# Mutations in a nanobody designed against a Bacillales NUDIX hydrolase

Target, a NUDIX hydrolase from Bacillales: MSYIQHMRQLIGSNLLITVGCGVLIEQDNQILLQHRKDHHVWGIPGGVMEPGESFEETAIRETLEETGLSVDNLKLFGIYSGDDGYATYENGDRVYSVQVIFYTHSFSREIAQLTDESHEHRFFSREDLPRLHQHQRRFIDDWVEQVNLPVVK

Starting nanobody (VHH): EVQLVESGGGLVQPGGSLRLSCAASGVTEEVRIGGWFRQAPGKGREFVATHQSTSDGDRTNYADSVKGRFTISRDNAGNSVYLQMNSLRAEDTAVYYCLFMSMSGPYGRSSTHYWGQGTQVTVSS

Backbone model:
Amino acid sequence: MSYIQHMRQLIGSNLLITVGCGVLIEQDNQILLQHRKDHHVWGIPGGVMEPGESFEETAIRETLEETGLSVDNLKLFGIYSGDDGYATYENGDRVYSVQVIFYTHSFSREIAQLTDESHEHRFFSREDLPRLHQHQRRFIDDWVEQVNLPVVK
Amino acid sequence: EVQLVESGGGLVQPGGSLRLSCAASGVTEEVRIGGWFRQAPGKGREFVATHQSTSDGDRTNYADSVKGRFTISRDNAGNSVYLQMNSLRAEDTAVYYCLFMSMSGPYGRSSTHYWGQGTQVTVSS
Repeated sequence: MSYIQHMRQLIGSNLLITVGCGVLIEQDNQILLQHRKDHHVWGIPGGVMEPGESFEETAIRETLEETGLSVDNLKLFGIYSGDDGYATYENGDRVYSVQVIFYTHSFSREIAQLTDESHEHRFFSREDLPRLHQHQRRFIDDWVEQVNLPVVK
Repeated sequence: EVQLVESGGGLVQPGGSLRLSCAASGVTEEVRIGGWFRQAPGKGREFVATHQSTSDGDRTNYADSVKGRFTISRDNAGNSVYLQMNSLRAEDTAVYYCLFMSMSGPYGRSSTHYWGQGTQVTVSS
């Protein structure tokens, strides 16, 4: 049972603070995004930290599970908090997520590439970004603008 | 030299069971994550299952398509990972690859991953 599932048994849909970790996987000045067909929006690979994980371990595990890619040499892109951390899921569950975002150029493509899943994966340039999930915009906008790193907001 | 050897694949009827094994040799670091991926003909590799060892206990994760049918486990030494596959379906036909990942260095900042060569599972309808 995941930490989130366990907490939902205890607190229901009430607000839960979580730590989310994600990776801006860069290649040729592009980043890898995942398509969420049920919402028609895109975002970076990532997910919620489980107890006992480091930030990098969460980011590596979630990226592996979602994309099949193995990443390493993670560098801190930024830490994001505040109003854009709030979300309500379709089932009514509420979260406030602190987001720790990494970037890397180091990944294994040939062994672990996914296709035709519920999560479509493509690289996008800064000039040709698709419709983004609202929770993705702050750090992706910072990536587009090439702001000084690391970002703390 | 780290080597991963998968075994236990084969031909099975729908509804049948198979148990895949993956044994690692030459590993000198603690393996934090063991896992299985699969690749059907003409498709990319997809996630099947992971087993993660933590100080707070072990965690498993499964793709939605296999939840309740597949079970991942690891031996006590952490050098072998297993996938028990029950209630097999035609869509489970694929080459199954095992994955081992270790994390090392100060504060766990480095990772190393190893892939197996794959083992064929065929579920004939």

The site centred on a target helix bearing Glu56, Glu57, Ile60, Arg61, Leu64 and Glu65, flanked by loops containing Glu50 to Glu53 and Gly68 to Asp72. It thus offered a hydrophobic patch in acidic surroundings. In the starting nanobody, CDR2 made polar contacts with the helix and the preceding loop, CDR3 covered target Ile60 and Leu64, and framework phenylalanines met the helix's far end.

Residues are numbered sequentially along each chain, without an antibody numbering scheme. All structures and outcomes reflect a model's prediction of the interface, not laboratory measurements. Each variant was built on, and compared with, the best design so far, termed the reference.

## p.Ser110Arg

Ser110, in the binder's CDR3, had no stable contact with the target. Relative to the reference, p.Ser110Arg did not appreciably alter the predicted association and was not retained. Arginine found no lasting partner either, suggesting that added positive charge offered little at this position.

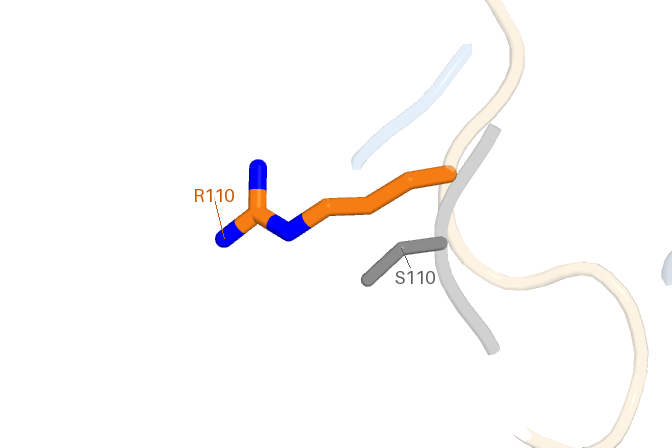
Close-up of p.Ser110Arg, with the old side chain gray and the new one orange; target residues, blue elsewhere, are too distant to appear. Only one of the repeated predictions is pictured each time, with dashes for its possible hydrogen bonds; the discussion ignores those that don't recur across predictions.

## p.Asp56Val and p.Arg109Thr

Binder Asp56 (CDR2) grazed target Pro51, and binder Arg109 (CDR3) grazed target Glu56. Swapped into the reference together, p.Asp56Val and p.Arg109Thr left predicted binding about the same, and neither was kept. Val56 rested against Pro51 and binder Ser111 gained contact with target Ile60, whereas Thr109 had no steady partner. The effects may have been negligible or may have cancelled.

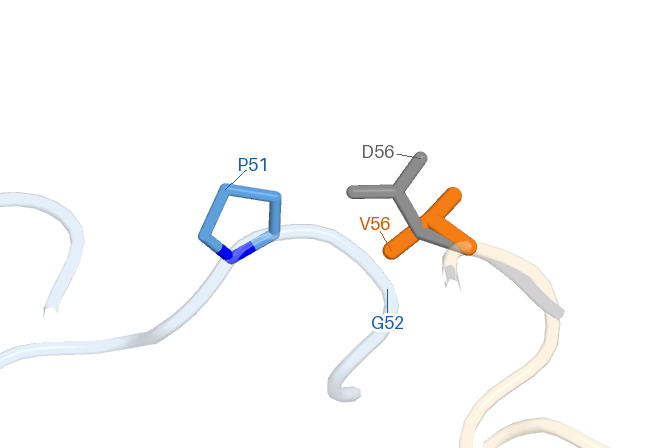
The p.Asp56Val mutation beside target Pro51 and Gly52.

## p.Met103Arg

Binder Met103 (CDR3) lay against target Glu57 and Ile60. With p.Met103Arg, the modelled association seemed to deteriorate, and the reference stood. The variant could not be placed reliably, so its contacts were unknown. A charged guanidinium group may have suited Ile60 less well than methionine did, despite the glutamate nearby.

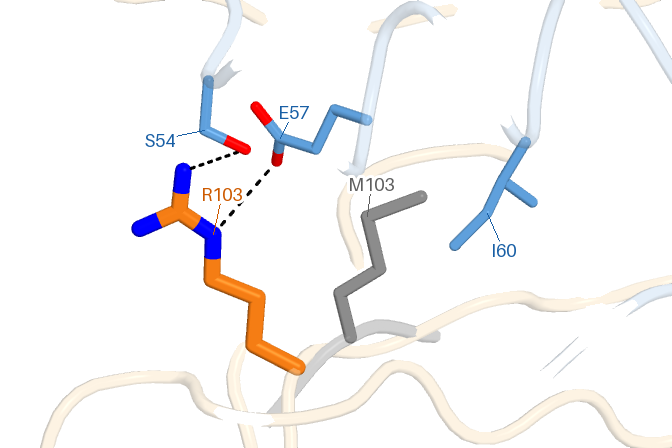
The p.Met103Arg mutation with target Ser54, Glu57 and Ile60.

## p.Ser111Lys

Binder Ser111 (CDR3) hydrogen-bonded to the backbone of target Val71. Relative to the reference, p.Ser111Lys weakened the predicted association and was discarded. No dependable binding geometry emerged. A long, charged side chain was plausibly hard to accommodate so close to the target backbone.

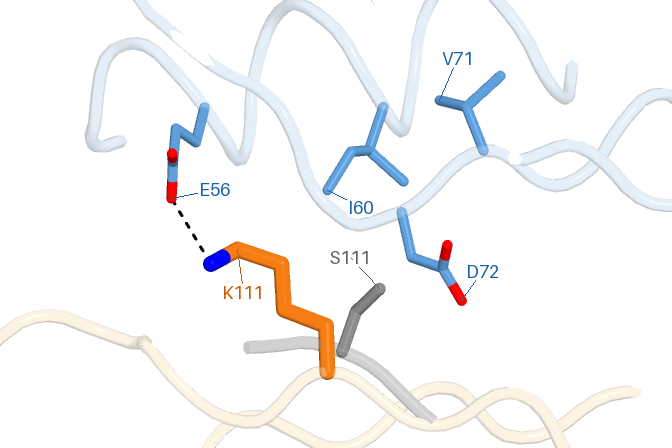
The p.Ser111Lys mutation with target Glu56, Ile60, Val71 and Asp72.

## p.Gly108Pro and p.Arg109Thr

In CDR3, Gly108 had no consistent target contact, and Arg109 only brushed target Glu56. Introduced together, p.Gly108Pro and p.Arg109Thr boosted predicted binding, and this variant became the reference.

Thr109 hydrogen-bonded to target Glu56 through both backbone and side chain, and packed against it and Ile60. Pro108 lightly touched target Glu56, Asn73 and Leu74. Binder Tyr107 gained packing against target Glu56 and Lys75, as did binder Met101 against target Ser70. Proline restricts the backbone and may have held the loop in a useful shape, but this variant could not apportion credit between the mutations.

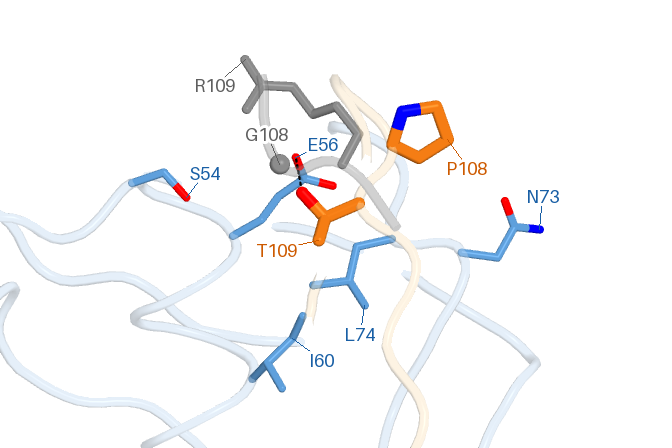
The p.Gly108Pro and p.Arg109Thr mutations with target Ser54, Glu56, Ile60, Asn73 and Leu74.

## p.Asp56Trp

Binder Asp56 now rested on target Pro51. With p.Asp56Trp, the predicted association deteriorated sharply, and the mutation was dropped. The model reached no trustworthy arrangement of the complex. Because valine had been tolerated here, albeit alongside another mutation, the bulk of the indole was a likelier cause than the loss of charge.

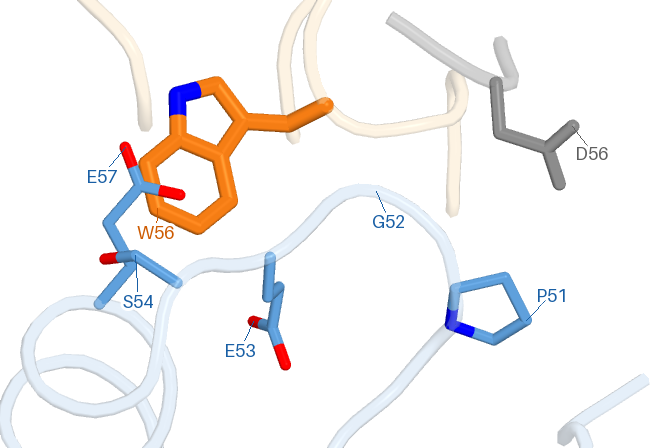
The p.Asp56Trp variant laid onto the earlier design's pose, with target Pro51, Gly52, Glu53, Ser54 and Glu57.

## p.Tyr107Gly

Binder Tyr107 (CDR3) packed against target Glu56, Lys75, Leu76 and Phe102 and hydrogen-bonded to the Leu76 backbone. Relative to the reference, p.Tyr107Gly greatly weakened the computed association and was rejected. Glycine made no lasting contact, and binder Met101 lost its packing against target Leu64 and Ser70, although binder Gln52 gained a hydrogen bond to target Glu57. The tyrosine probably anchored CDR3 to the strands beside the helix.

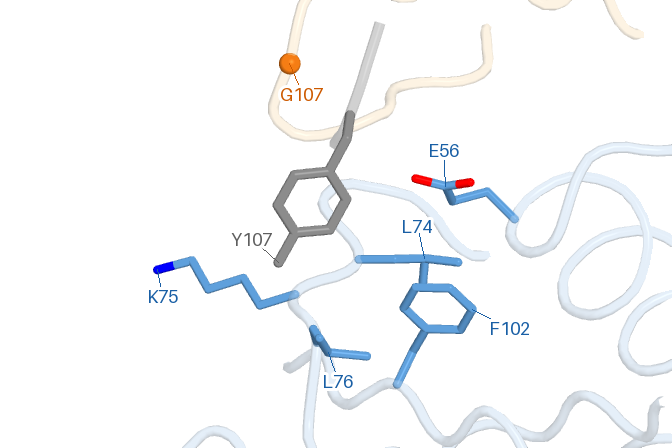
The p.Tyr107Gly mutation with target Glu56, Leu74, Lys75, Leu76 and Phe102.

## p.Ser111Val

Binder Ser111 still bonded to the backbone of target Val71, while its own backbone bonded to target Asp72. Swapped into the reference, p.Ser111Val boosted predicted binding and was carried forward. Valine gave up the Val71 bond, kept the Asp72 bond and packed against target Ile60 and Asp72. A compact nonpolar group apparently suited this edge of the hydrophobic patch better than serine or lysine. The gain came although binder Tyr107 lost packing against target Leu76 and Phe102, and binder Asp56 against target Pro51.

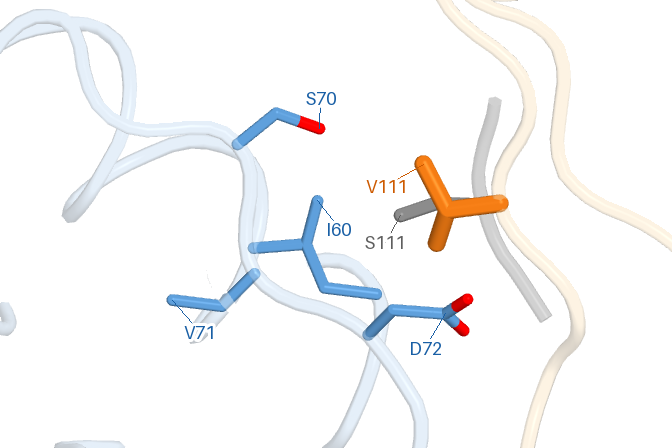
The p.Ser111Val mutation with target Ile60, Ser70, Val71 and Asp72.

## p.Arg59Met

Binder Arg59 (CDR2) lay against target Glu50, formed a salt bridge with it and hydrogen-bonded to the backbone of target Pro51. With p.Arg59Met, the modelled association seemed to deteriorate markedly, so arginine stayed. Methionine packed against target Glu50 and Arg61 but made neither polar interaction. Packing alone appeared a poor substitute for a cationic hydrogen-bond donor beside this acidic loop.

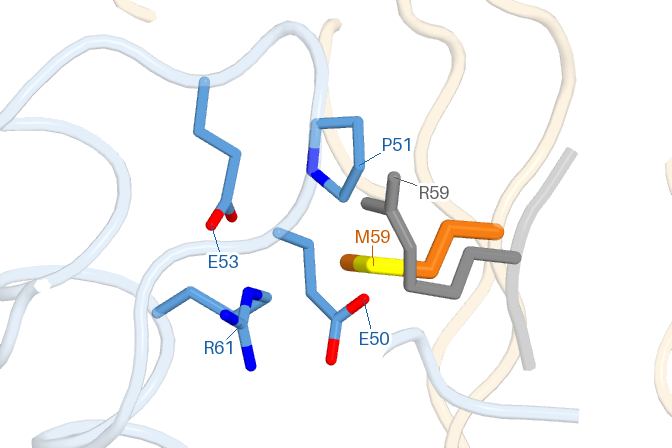
The p.Arg59Met mutation with target Glu50, Pro51, Glu53 and Arg61.

## p.Arg59Lys

The same binder arginine, engaged with target Glu50 and Pro51, was next changed to lysine. Relative to the reference, p.Arg59Lys left the predicted association essentially unaltered and was not adopted. Lysine only skimmed Pro51, while binder Thr54 and Asp56 gained packing against target Gly52 and Pro51, respectively. The contrast with methionine suggested that positive charge mattered more than a particular salt bridge, though the new packing may also have compensated.

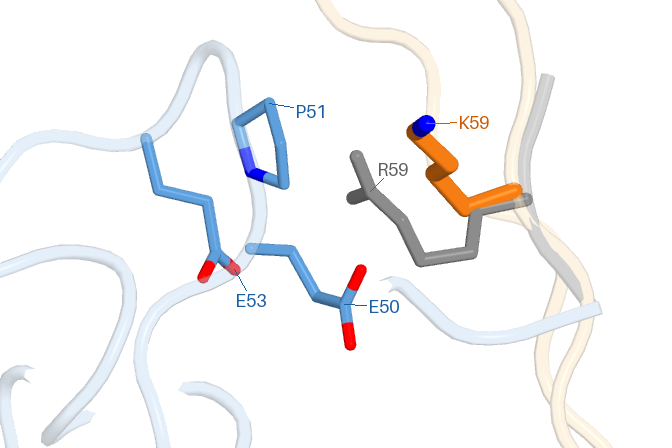
The p.Arg59Lys mutation with target Glu50, Pro51 and Glu53.

## p.Ile33Tyr

Binder Ile33 (CDR1) leaned on target Arg61. Placed in the reference, p.Ile33Tyr impaired predicted binding and was set aside. Tyrosine kept that contact and added a hydrogen bond to target Glu65, but binder Asn61 lost its packing against the glutamate. The larger ring may have disturbed an already well-partnered residue, offsetting the new bond.

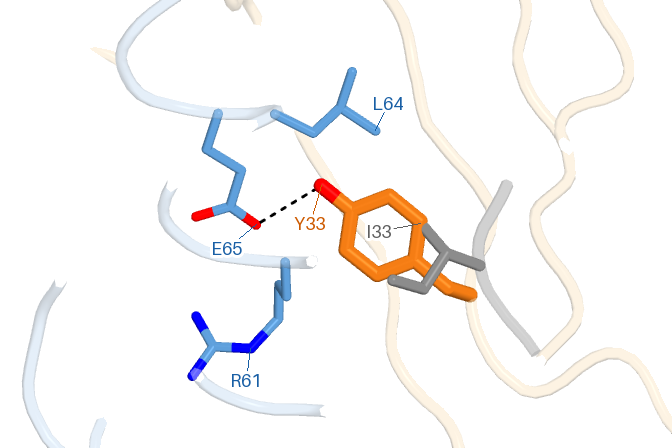
The p.Ile33Tyr mutation with target Arg61, Leu64 and Glu65.

## p.Met101Leu

Binder Met101 (CDR3) covered target Ile60 and Leu64. With p.Met101Leu, the computed association seemed to hold, and the reference was unchanged. Leucine made only glancing contact with those residues. Binder Tyr107 and Trp115 gained packing against target Phe102 and Leu64, respectively, while binder Thr109 lost packing against target Glu56 and binder His113 lost a hydrogen bond to target Ser70. These shifts may have balanced out.

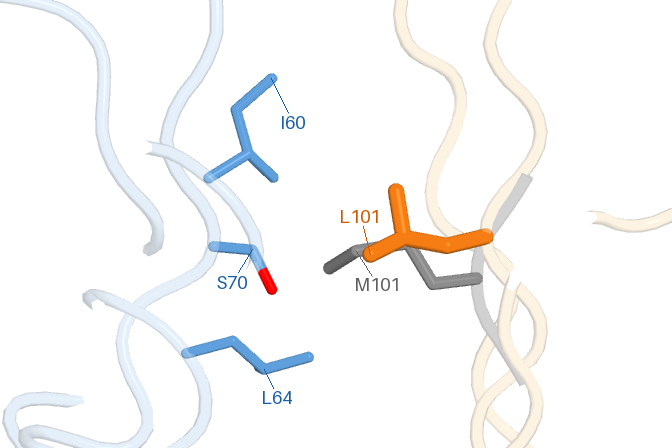
The p.Met101Leu mutation with target Ile60, Leu64 and Ser70.

## p.Thr109Ser

Binder Thr109 packed against target Glu56 and hydrogen-bonded to it through backbone and side chain. Relative to the reference, p.Thr109Ser strengthened the predicted association, giving a new reference. Serine preserved the hydrogen bonding without the packing. Binder Met103, Tyr107 and His113 gained contact with target Glu56, Phe102 and Leu64, respectively. Removing the methyl group perhaps let CDR3 settle differently. The contacts explained this only partly, since binder Arg59 lost its salt bridge and binder Met101 and Met103 lost some hydrophobic packing.

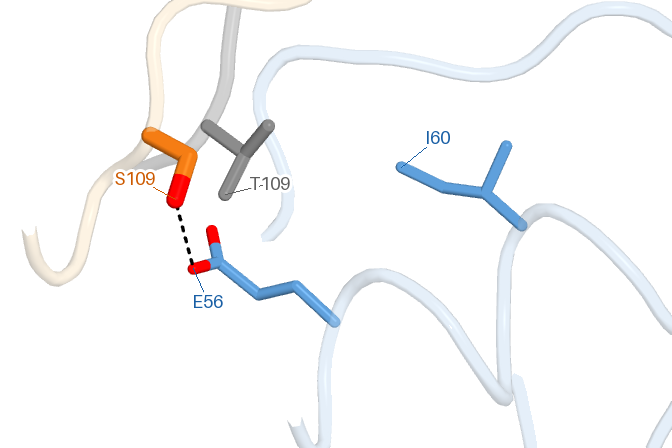
The p.Thr109Ser mutation with target Glu56 and Ile60.

## p.Pro108Gly

Binder Pro108 made only marginal contact with target Glu56 and Leu74. Swapped into the reference, p.Pro108Gly severely impaired predicted binding, and proline was kept. Glycine had no stable partner, and the binder shifted on the target. Its Tyr107 lost packing against target Glu56 and Lys75, and its Met103 against Glu56, although CDR2 regained some polar contacts. This reversion isolated proline's contribution, which probably lay in shaping the loop for its neighbours.

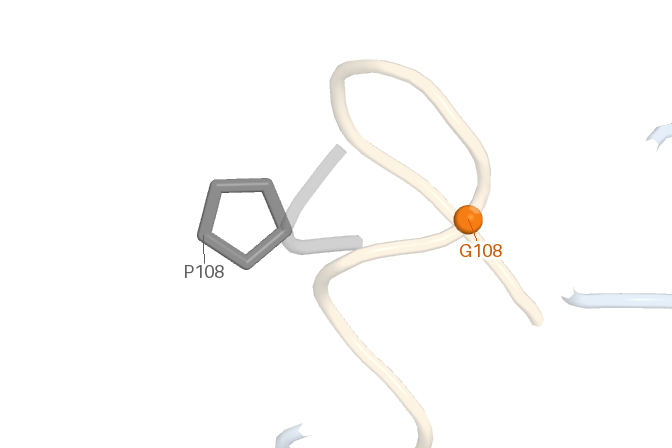
The p.Pro108Gly mutation, with the old binder laid onto the new pose and no target residue near enough to draw.

## p.Arg59Leu

Binder Arg59 still lay against target Glu50 and bonded to the Pro51 backbone. With p.Arg59Leu, the modelled association seemed to deteriorate greatly, and the variant was discarded. Leucine kept the packing but could not supply the hydrogen bond. Bonds from binder Gln52 to target Glu53 and from binder Trp115 to target Ser70 also disappeared, despite new framework packing against target Ile111. As with methionine, the result pointed to a preference for positive charge here.

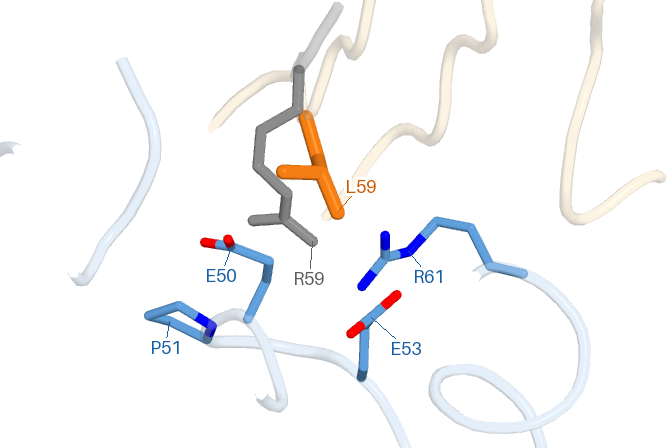
The p.Arg59Leu mutation with target Glu50, Pro51, Glu53 and Arg61.

## p.Gln52Glu

Binder Gln52 (CDR2) hydrogen-bonded to target Glu53 and Glu57 and packed against the former. Relative to the reference, p.Gln52Glu greatly weakened the predicted association and was not kept. The variant's position on the target was uncertain. Exchanging a hydrogen-bond-donating amide for a similarly sized carboxylate probably introduced repulsion from the glutamates.

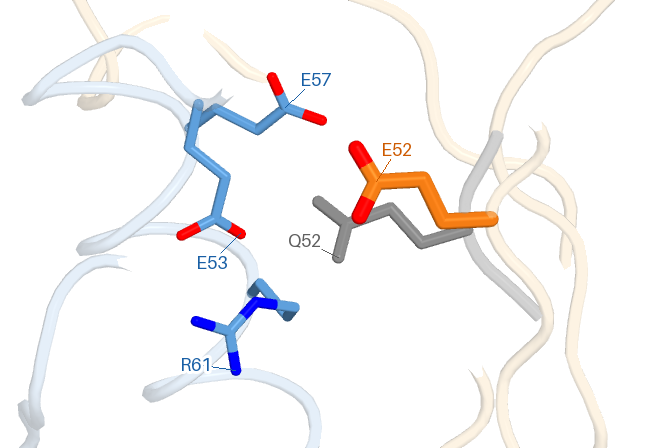
The p.Gln52Glu variant laid onto the earlier design's pose, with target Glu53, Glu57 and Arg61.

## p.Gln52Lys

Binder Gln52, bridging target Glu53 and Glu57, was then changed to lysine. Introduced into the reference, p.Gln52Lys impaired predicted binding, and glutamine remained. Lysine packed against Glu53 and formed a salt bridge with Glu57, but the amide's hydrogen bonds were gone. Binder Arg59 and His113 also lost packing against target Glu50 and Leu64, respectively. Complementary charge apparently could not replace the geometry of the amide.

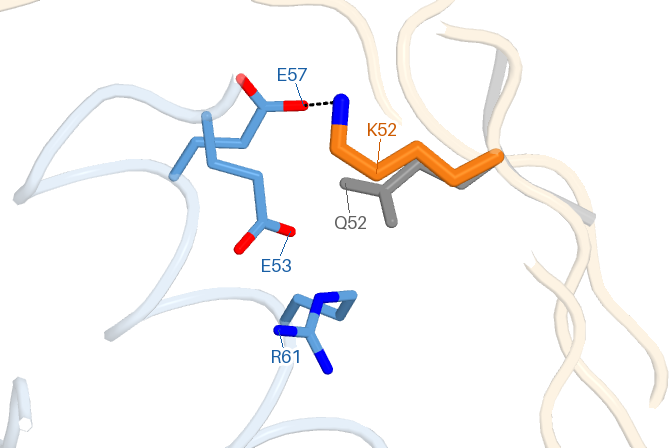
The p.Gln52Lys mutation with target Glu53, Glu57 and Arg61.

## p.Ser109Tyr

Binder Ser109 held target Glu56 through backbone and side-chain hydrogen bonds. With p.Ser109Tyr, the computed association seemed to deteriorate steeply, and the reference stood. Tyrosine lay against target Ser54 and Glu56 without those bonds. Binder Tyr107 lost its packing against target Lys75 and Phe102 and its bond to the Leu76 backbone. The bulky ring likely pushed this part of CDR3 out of place.

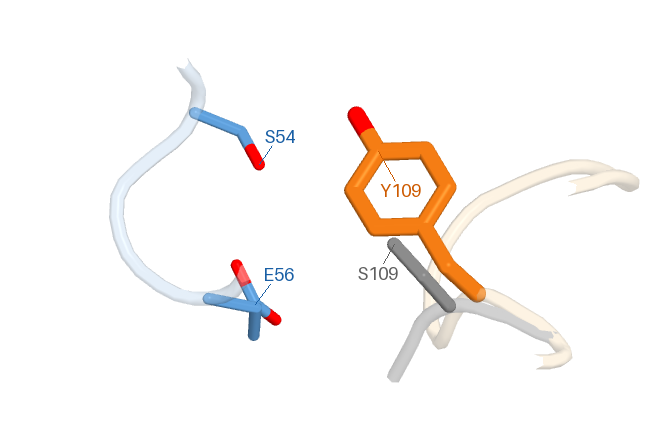
The p.Ser109Tyr mutation with target Ser54 and Glu56.

## The final design and the target's preferences

The best design carried p.Gly108Pro, p.Arg109Ser (by way of threonine) and p.Ser111Val, all in CDR3. Its predicted binding was far better than that of the starting nanobody, and its interface was modelled with confidence.

Final nanobody: EVQLVESGGGLVQPGGSLRLSCAASGVTEEVRIGGWFRQAPGKGREFVATHQSTSDGDRTNYADSVKGRFTISRDNAGNSVYLQMNSLRAEDTAVYYCLFMSMSGPYPSSVTHYWGQGTQVTVSS

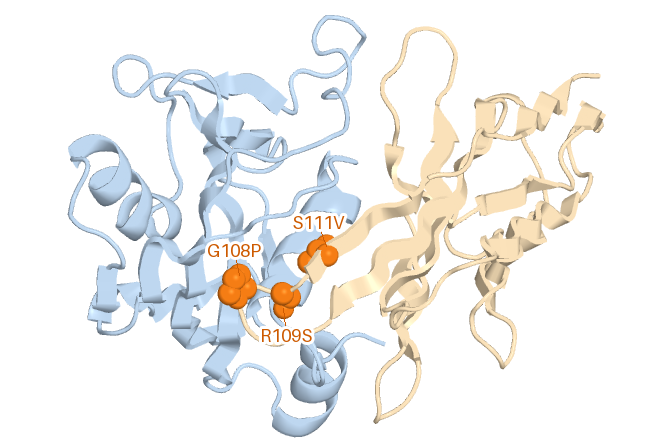
The final complex, with the target pale blue, the binder pale orange and side chains that differ from the start as orange spheres.

In CDR3, the predictions favored a tyrosine at 107 reaching target Lys75, Leu76 and Phe102, a proline at 108 that probably shaped the loop, a small hydroxyl residue at 109 bonding to target Glu56, and a compact hydrophobe at 111 beside target Ile60. Binder Phe37, Leu99, Met101, His113 and Trp115 completed the cover over target Ile60 and Leu64. Of these, only Met101 was varied, and it tolerated leucine.

Against the acidic surface, the predictions favored a neutral amide at binder position 52, facing target Glu53 and Glu57, and arginine or lysine at 59, near target Glu50 and Pro51. Binder Arg32 formed a salt bridge with target Glu57, and binder Thr50 and Asn61 bonded to target Glu65, although these positions went untested.

The predictions disfavored glycine at binder position 107 or 108, large aromatics at 33, 56 or 109, nonpolar residues at 59, and either charge at 52, especially a negative one. Positive charge was no general remedy for this acidic site: it made no evident difference at binder position 110 and lowered predicted binding at 103 and 111, where nonpolar side chains fared better.